# Recognition of a WYL domain-containing protein by a minibinder

The target is a WYL domain-containing protein from Nitrospirota.

Target sequence: MVTSYDIWQVVTNAIQETKIVMLSYRKQNGEIVSHQVVPIDILVRMRTDGRRVEYLFGHRLDFPFRERGGRTERSFLLEKILAIRATEHRFHPTEYVDLTSTQPRWFIPRKWAEQIKKVA

Starting binder: RNFYDFFYGFGGRLLADFAAAEAAGDERAMKRVFEEQAEFFDIDLKEGEEMMREMYRELKELLRR

A model of the two together, with the target as the first chain:
């Protein structure tokens, strides 16, 4: 059983190490699916009823045949993530985020701007 | 806020589109907004509408004096 704490740890490390994650997710219809996801951040929303809800925001990579060429951005409710692990495959942050003009206010700290300067 | 700052990048267009469609009574445009919301969060269309309306209320309360 995976906890919110465990998900936060895996996501934090994957973001900092630029690793693609594999997650198992319970869809609204009850179906359990697995996705390859580029992790971008965790988003925290305070609902009007006082509940704190947490989402993994990322780009889902494993669409069959470009499944209609749509958007890849997805938000995964952490409480529906059944399992998550970092893979050995890395991603390049500049493919997903513009790091040259403005700094996003990241919830999870990372050094992506520094990393691209070193490579360049 | 991190959530709303991000959602305004992606979802702020949706909130603006929702507000414009609602003001115009454009049910087709509202349905498109609900569909995009539902896809982004992996929920059904009914839940997408409910969530959009809830988020719009949350934003309006955040912006009141």
């Amino acid at each position: 059983m995976v906890t919110s704490y465990d998900i936060w740890q895996v996501v934090t490390n994957a973001i900092q190490e630029t690793k693609i994650v594999m997650l198992s997710y319970r869809k609204q219809n009850g179906e359990i699916v697995s996705h390859q996801v580029v992790p971008i951040d965790i988003l925290v929303r305070m609902r009007t009823d006082g509940r704190r809800v947490e989402y993994l925001f990322g780009h889902r990579l494993d669409f069959p045949f470009r499944e209609r060429g749509g958007r890849t951005e997805r938000s995964f409710l952490l409480e529906k993530i059944l399992a998550i692990r970092a893979t050995e495959h890395r991603f390049h942050p500049t493919e997903y985020v513009d790091l040259t003009s403005t700094q996003p206010r990241w919830f999870i700290p990372r050094k992506w701007a520094e990393q691209i300067k070193k490579v360049a | 806020r991190n959530f709303y700052d991000f959602f305004y990048g992606f979802g702020g267009r949706l909130l603006a589109d929702f507000a414009a469609a609602e003001a115009a009574g454009d049910e087709r445009a509202m349905k498109r907004v609900f569909e995009e919301q539902a896809e982004f969060f992996d929920i059904d269309l009914k839940e997408g509408e409910e969530m959009m309306r809830e988020m719009y209320r949350e934003l309006k309360e955040l912006l009141r004096r």

Every structure and outcome here comes from computation, not from an assay.

## The aromatic patch and its charged rim

Introducing Arg13→Leu, Phe41→Arg, Asp42→Pro and Glu61→Leu into the binder sharply lowers its predicted affinity. In the parent sequence, the best design so far, Phe41 rests against target Tyr55 and Ser75, and Asp42 pairs with target Lys27. Putting a charge at the packing site and removing the salt bridge could both be costly, but the variant yields no reliable complex to inspect.

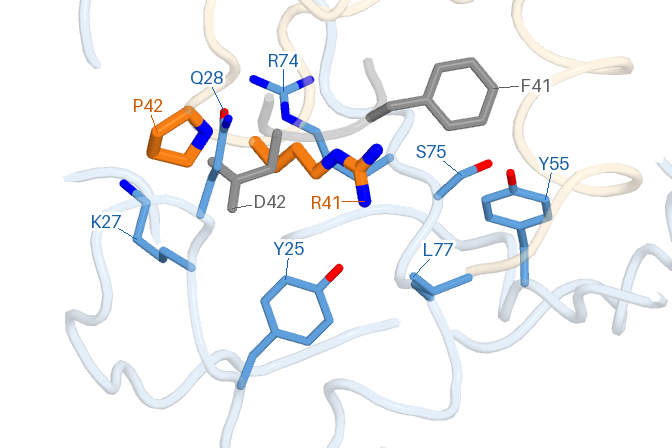
Phe41→Arg and Asp42→Pro laid onto the parent pose, with old side chains gray, new ones orange and target residues, including Lys27, Tyr55 and Ser75, blue. The close-ups each come from a single predicted structure, whose polar contacts are dashed; only those that persist from model to model count as bonds in the text.

Together, Asn2→Ser, Phe3→Pro and Phe40→Thr weaken predicted binding. Position 2 gives up hydrogen bonds to target Asp41 and Arg105, and position 3 leaves target Leu43, Arg45 and Tyr55. Thr40 keeps the backbone hydrogen bond to target Ser75 but, in a shifted pose, packs only against Arg74. The combined losses may explain the decline.

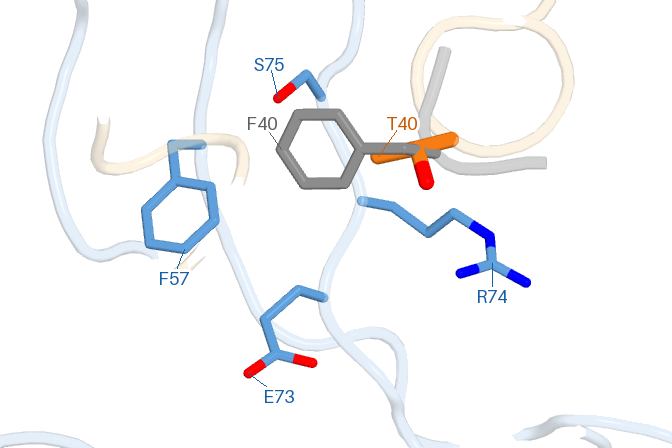
Phe40→Thr beside target Phe57, Glu73, Arg74 and Ser75.

The binder bearing Glu39→Asp, Glu54→Tyr and Met55→Tyr is predicted to underperform the parent sequence. Its placement is uncertain, but the shorter Asp39 may reach target Arg74 less easily, and neutral Tyr54 cannot reproduce the salt bridges to target Arg45 and Arg47.

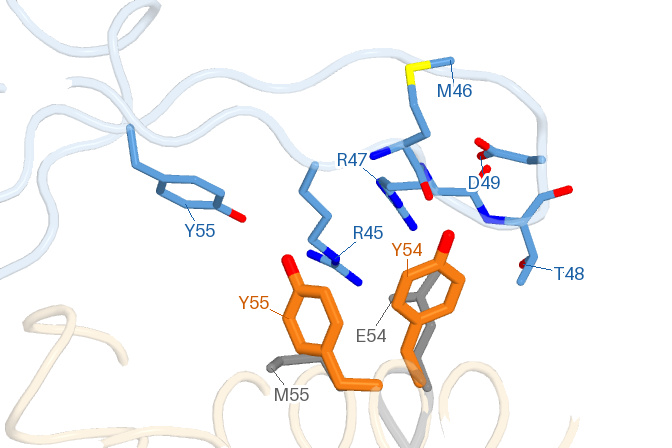
Glu54→Tyr and Met55→Tyr laid onto the parent pose near target Arg45, Arg47 and Tyr55.

The computed outcome for Arg1→Val, Arg13→Gln and Phe41→Leu is a loss against the parent sequence, with no dependable pose. Gln13 removes a positive charge near target Arg71, which ought to help. Leucine may be a poor substitute for the flat ring against target Tyr55, although that mutation is not tested alone.

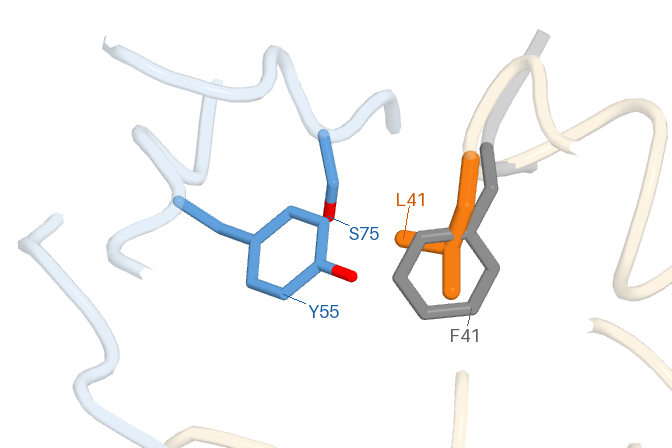
Phe41→Leu beside target Tyr55 and Ser75.

Carrying Asn2→His, Glu36→Trp and Glu54→Tyr, the binder is expected to be weaker than the parent sequence. His2 trades its hydrogen bonds for packing against target Phe107, Trp36 lies against target Arg71 without the former salt bridge, and Tyr54 finds no lasting partner. The pose moves, and Glu58 also loses target Arg45. The added rings apparently do not repay the lost polar contacts.

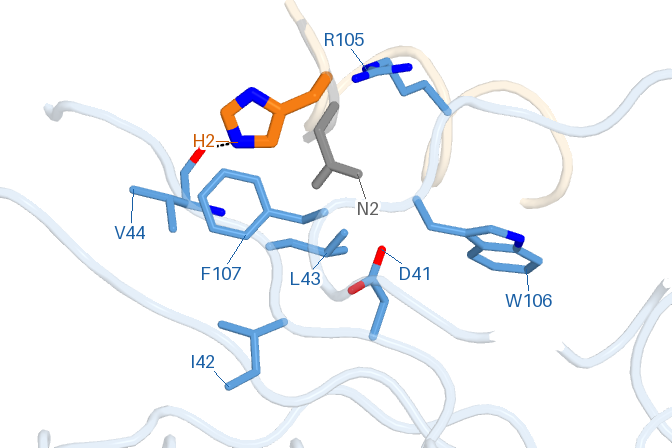
Asn2→His near target Asp41, Arg105 and Phe107.

The Phe3→Glu, Ile43→Tyr, Glu54→Gly variant looks far worse than the parent sequence in prediction and has no well-defined placement. Glu3 puts a charge where a ring met target Leu43 and Tyr55, and Tyr43 enlarges a residue that only grazed target Gln28. Gly54 removes the partner of two target arginines and may loosen helix 3.

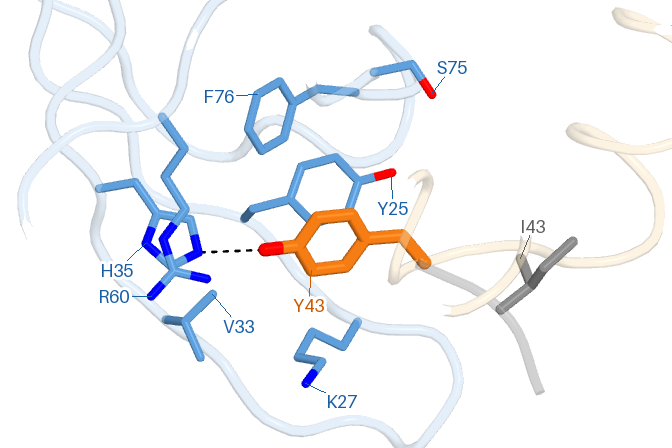
Ile43→Tyr near target Tyr25, Lys27 and Phe76.

## Helix 2 and the flanking loops

Introducing Arg1→Gln, Gly11→Gln and Phe40→Ala raises predicted affinity, and this variant becomes the parent sequence. Ala40 gives up the ring's packing against target Phe57, Glu73, Arg74 and Ser75, yet retains the backbone hydrogen bond to Ser75. Neither glutamine makes a firm contact. The binder resettles, bringing Phe10 against target Glu73, Glu54 against Thr48 and Met55 against Arg45, while several N-terminal contacts lapse. The gain may come from this new seating.

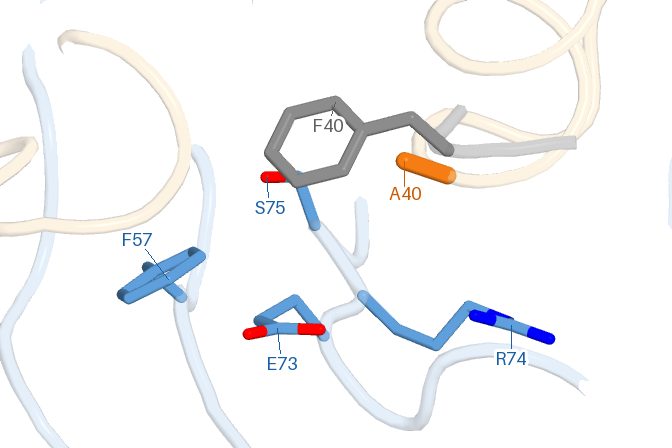
Phe40→Ala beside target Phe57, Glu73, Arg74 and Ser75.

Combined, Phe41→Ala, Ile43→Val, Glu54→Pro and Arg57→Ala greatly weaken predicted binding, leaving the pose unresolved. Alanine cannot cover target Tyr55 as the ring did. Pro54 forfeits the contacts with target Arg45, Arg47 and Thr48 and, lacking an amide hydrogen, probably disturbs helix 3.

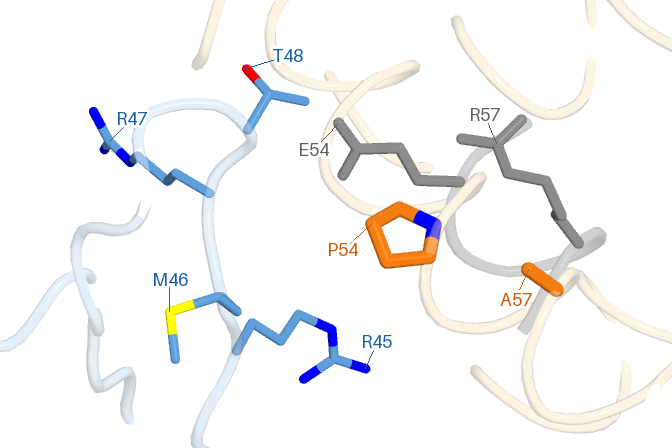
Glu54→Pro and Arg57→Ala near target Arg45, Arg47 and Thr48.

The binder bearing Asn2→Ser, Phe3→Pro, Ala40→Leu and Asp44→Ser is predicted to perform like the parent sequence, which is retained. The first two mutations earlier accompanied a loss, but these positions now have little contact to lose. Leu40 adds packing against target Glu73 and Arg74 without net benefit, and the backbone bonds from positions 40 and 44 to target Ser75 and Gln28 survive a shift in pose.

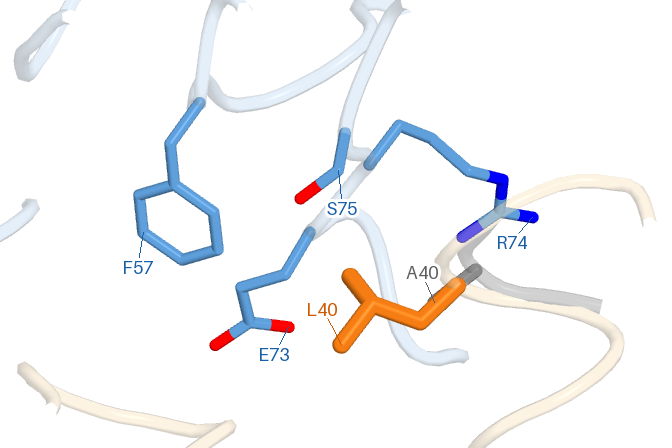
Ala40→Leu beside target Glu73, Arg74 and Ser75.

The computed outcome for Phe3→Val, Phe10→Tyr and Asp44→Leu is a large loss against the parent sequence. Phe10 had packed against target Phe57, Arg71 and Glu73, while Asp44 bonded to target Gln28 through its backbone. Leucine may suit that polar loop poorly, but without a credible complex the cause remains open.

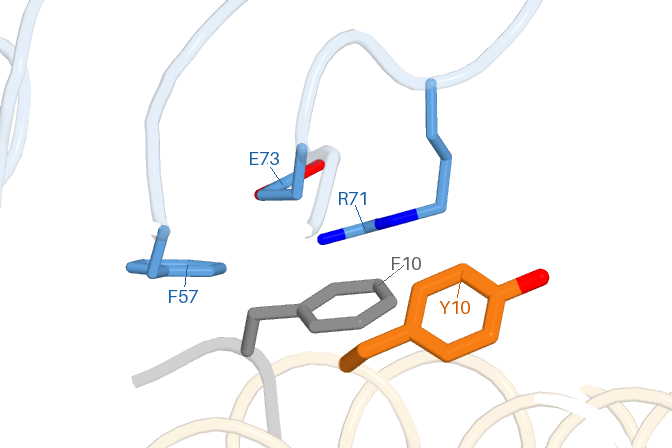
Phe10→Tyr laid onto the parent pose near target Phe57, Arg71 and Glu73.

## Helix 1 and the polar periphery

Carrying Tyr4→Ser, Tyr8→Pro and Phe10→Tyr, the binder is expected to be stronger, and it replaces the parent sequence. Ser4 only brushes the target, but position 8 moves from target Pro104 onto hydrophobic Leu43 and Phe57. Tyr10 packs against target Phe57 and Glu73 and adds hydrogen bonds to Ser75 and, through the backbone, Glu73. In the adjusted pose, Gln11 reaches target Tyr55 and Phe41 reaches Leu77. Phe10→Tyr also appeared in the preceding variant, so its value evidently depends on its companions or was masked there.

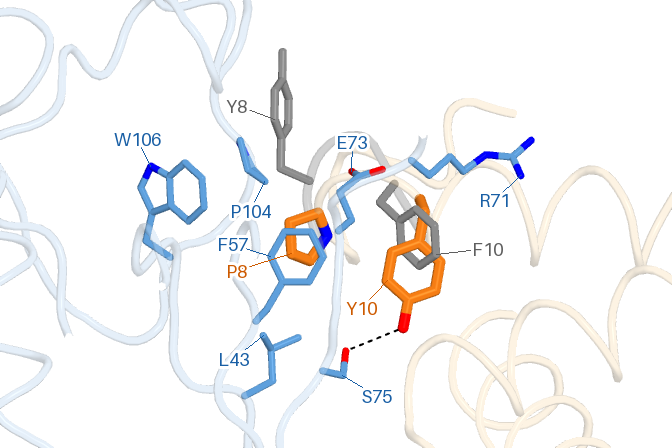
Phe10→Tyr and Tyr8→Pro among target Leu43, Phe57, Glu73 and Ser75.

The Arg13→Glu, Ala40→Ser, Ile43→Met variant looks neither better nor worse in prediction, so the parent sequence stays. Glu13 turns a like-charge encounter with target Arg71 into a salt bridge, Ser40 keeps the backbone bond, and Met43 remains marginal. Tyr10, however, loses both hydrogen bonds and its packing against target Phe57, which may cancel the electrostatic benefit.

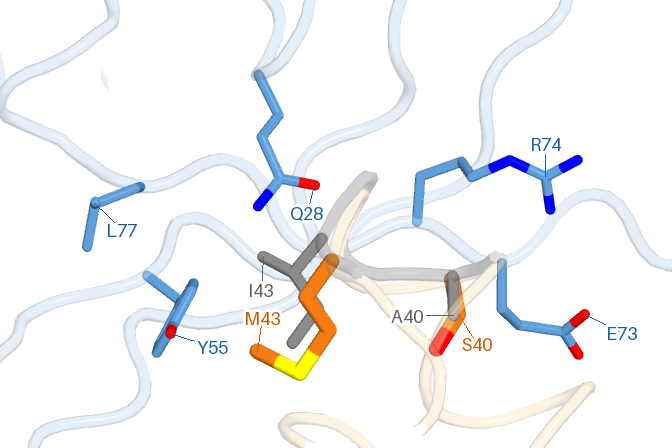
Ala40→Ser and Ile43→Met near target Gln28, Tyr55, Glu73 and Arg74.

Introducing Glu39→Gln, Glu47→Asp and Glu58→Leu markedly lowers predicted affinity, and no trustworthy pose emerges. The three glutamates paired with target Arg74, Arg47 and Arg45, respectively. Neutralizing two and shortening the third probably erodes the charge complementarity with this basic surface.

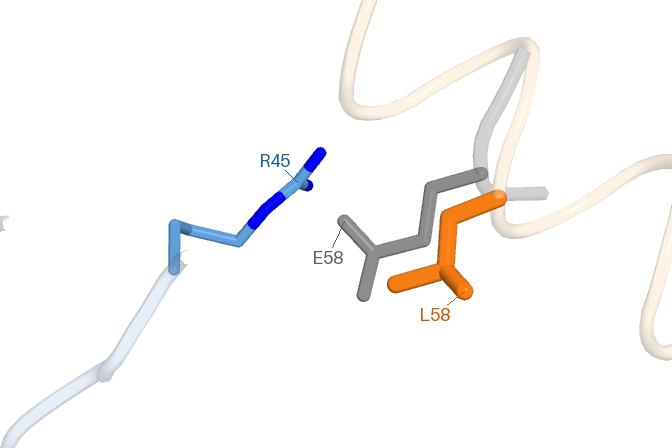
Glu58→Leu beside target Arg45.

As a set, Asp5→Ile, Gly9→Arg and Ile43→Tyr severely weaken predicted binding. All three original residues touch the target only lightly, and the variant cannot be placed reliably, so contacts explain little. Arginine might crowd target Phe57 and Glu73 or restrict a loop shape that glycine permits.

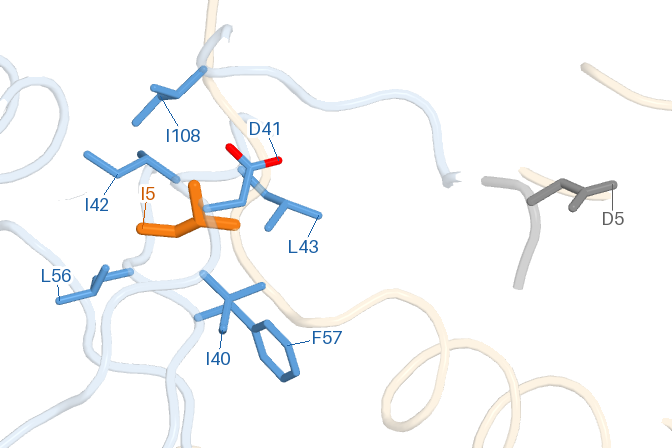
Asp5→Ile laid onto the parent pose near target Ile40, Asp41 and Leu43.

## The surface around target Tyr55

The binder bearing Gln11→Glu, Glu35→Arg, Asp44→Ser and Arg65→Gln is predicted to outperform the parent sequence and takes its place. Glu11 preserves the packing and hydrogen bond with target Tyr55, and a carboxylate may accept that bond more strongly than an amide. The other three new residues make no persistent contact. Phe7 gains target Leu43 and Pro8 gains Trp106, perhaps offsetting the lost bonds from position 44 to target Gln28 and from Glu47 to target Arg47.

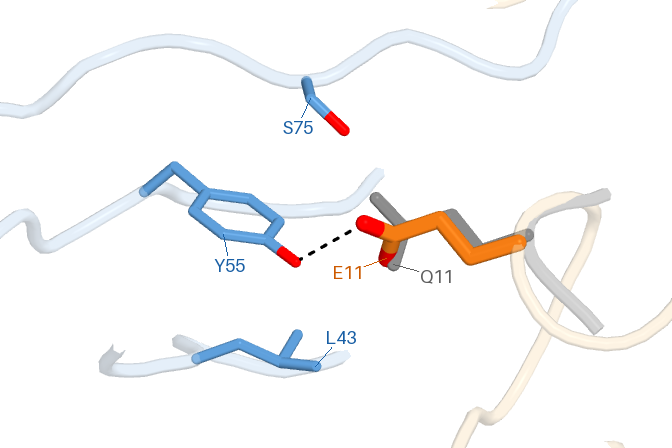
Gln11→Glu beside target Leu43, Tyr55 and Ser75.

The computed outcome for Pro8→Lys, Glu11→Ser, Ala40→Ile and Glu58→Tyr is a steep loss against the parent sequence. Charged Lys8 abandons the hydrophobic patch of target Ile40, Leu43, Phe57 and Trp106, the short Ser11 loses target Tyr55, and Tyr58 loses target Arg45. As the pose shifts, Tyr10's hydrogen bonds also disappear. Ile40 adds packing against target Arg71, Glu73 and Arg74, apparently too little to compensate.

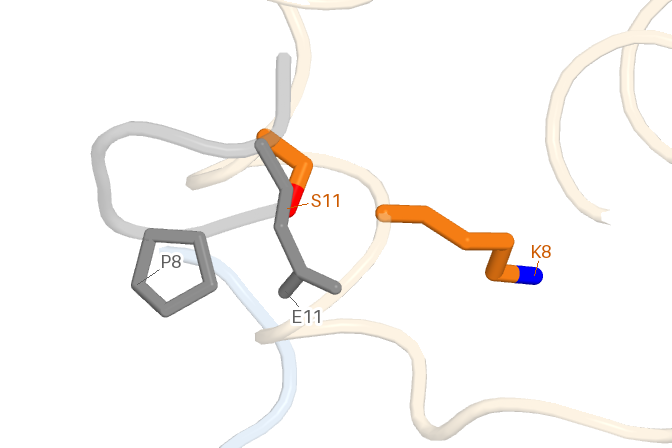
Pro8→Lys and Glu11→Ser, with the parent binder laid onto the new pose and no target residue near enough to draw.

Carrying Glu11→Gln, Gly12→Ala and Gln37→Leu, the binder is expected to be weaker than the parent sequence. Gln11 loses target Tyr55, while Ala12 and Leu37 stay clear of the target. The loop also loosens: Asp5, Phe7 and Pro8 release target Arg105, Leu43 and Trp106, respectively. This is consistent with a preference for Glu11, but glutamine reached Tyr55 in an earlier design, so Ala12 or Leu37 may contribute.

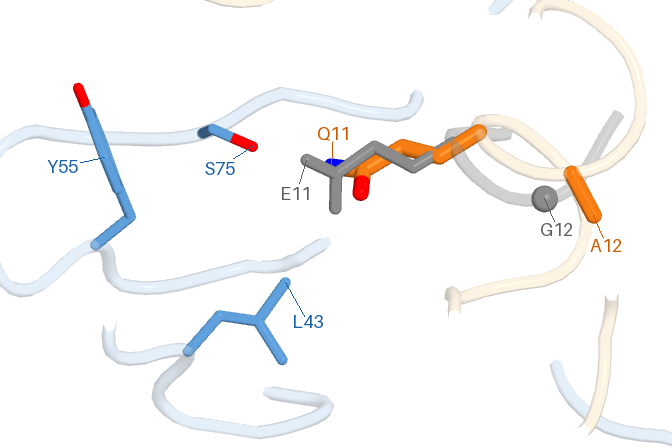
Glu11→Gln and Gly12→Ala near target Leu43, Tyr55 and Ser75.

## What the target asks of a binder

The best design is the variant that introduced Gln11→Glu. It is predicted to bind far better than the starting binder, with a confidently modelled interface.

Final binder: QNFSDFFPGYEGRLLADFAAAEAAGDERAMKRVFREQAEAFDISLKEGEEMMREMYRELKELLRQ

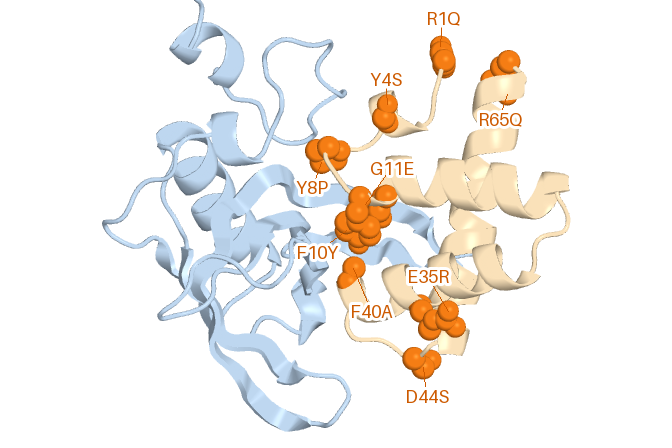
The final complex, with the target pale blue, the binder pale orange and side chains that differ from the start as orange spheres.

The predictions favor a nonpolar loop, with Phe7 against target Leu43 and Pro8 on the patch formed by Ile40, Leu43, Phe57 and Trp106. Next to it, they favor side chains that both pack and hydrogen-bond: Tyr10 at target Phe57, Glu73 and Ser75, and Glu11 at target Tyr55. Binder position 41 appears to need its aromatic ring against target Tyr55, Ser75 and Leu77. Position 40 bonds to Ser75 through its backbone, and alanine suffices there.

Around this core, the predictions favor acidic residues facing the target's arginines: Glu36 with Arg71, Glu39 with Arg74, Glu54 with Arg47 and Glu58 with Arg45. They disfavor variants that strip these charges, put a charge on the hydrophobic patch, replace Phe41 or place proline or glycine at position 54 in helix 3. Since the mutations always come in groups, these preferences are inferences from recurring patterns.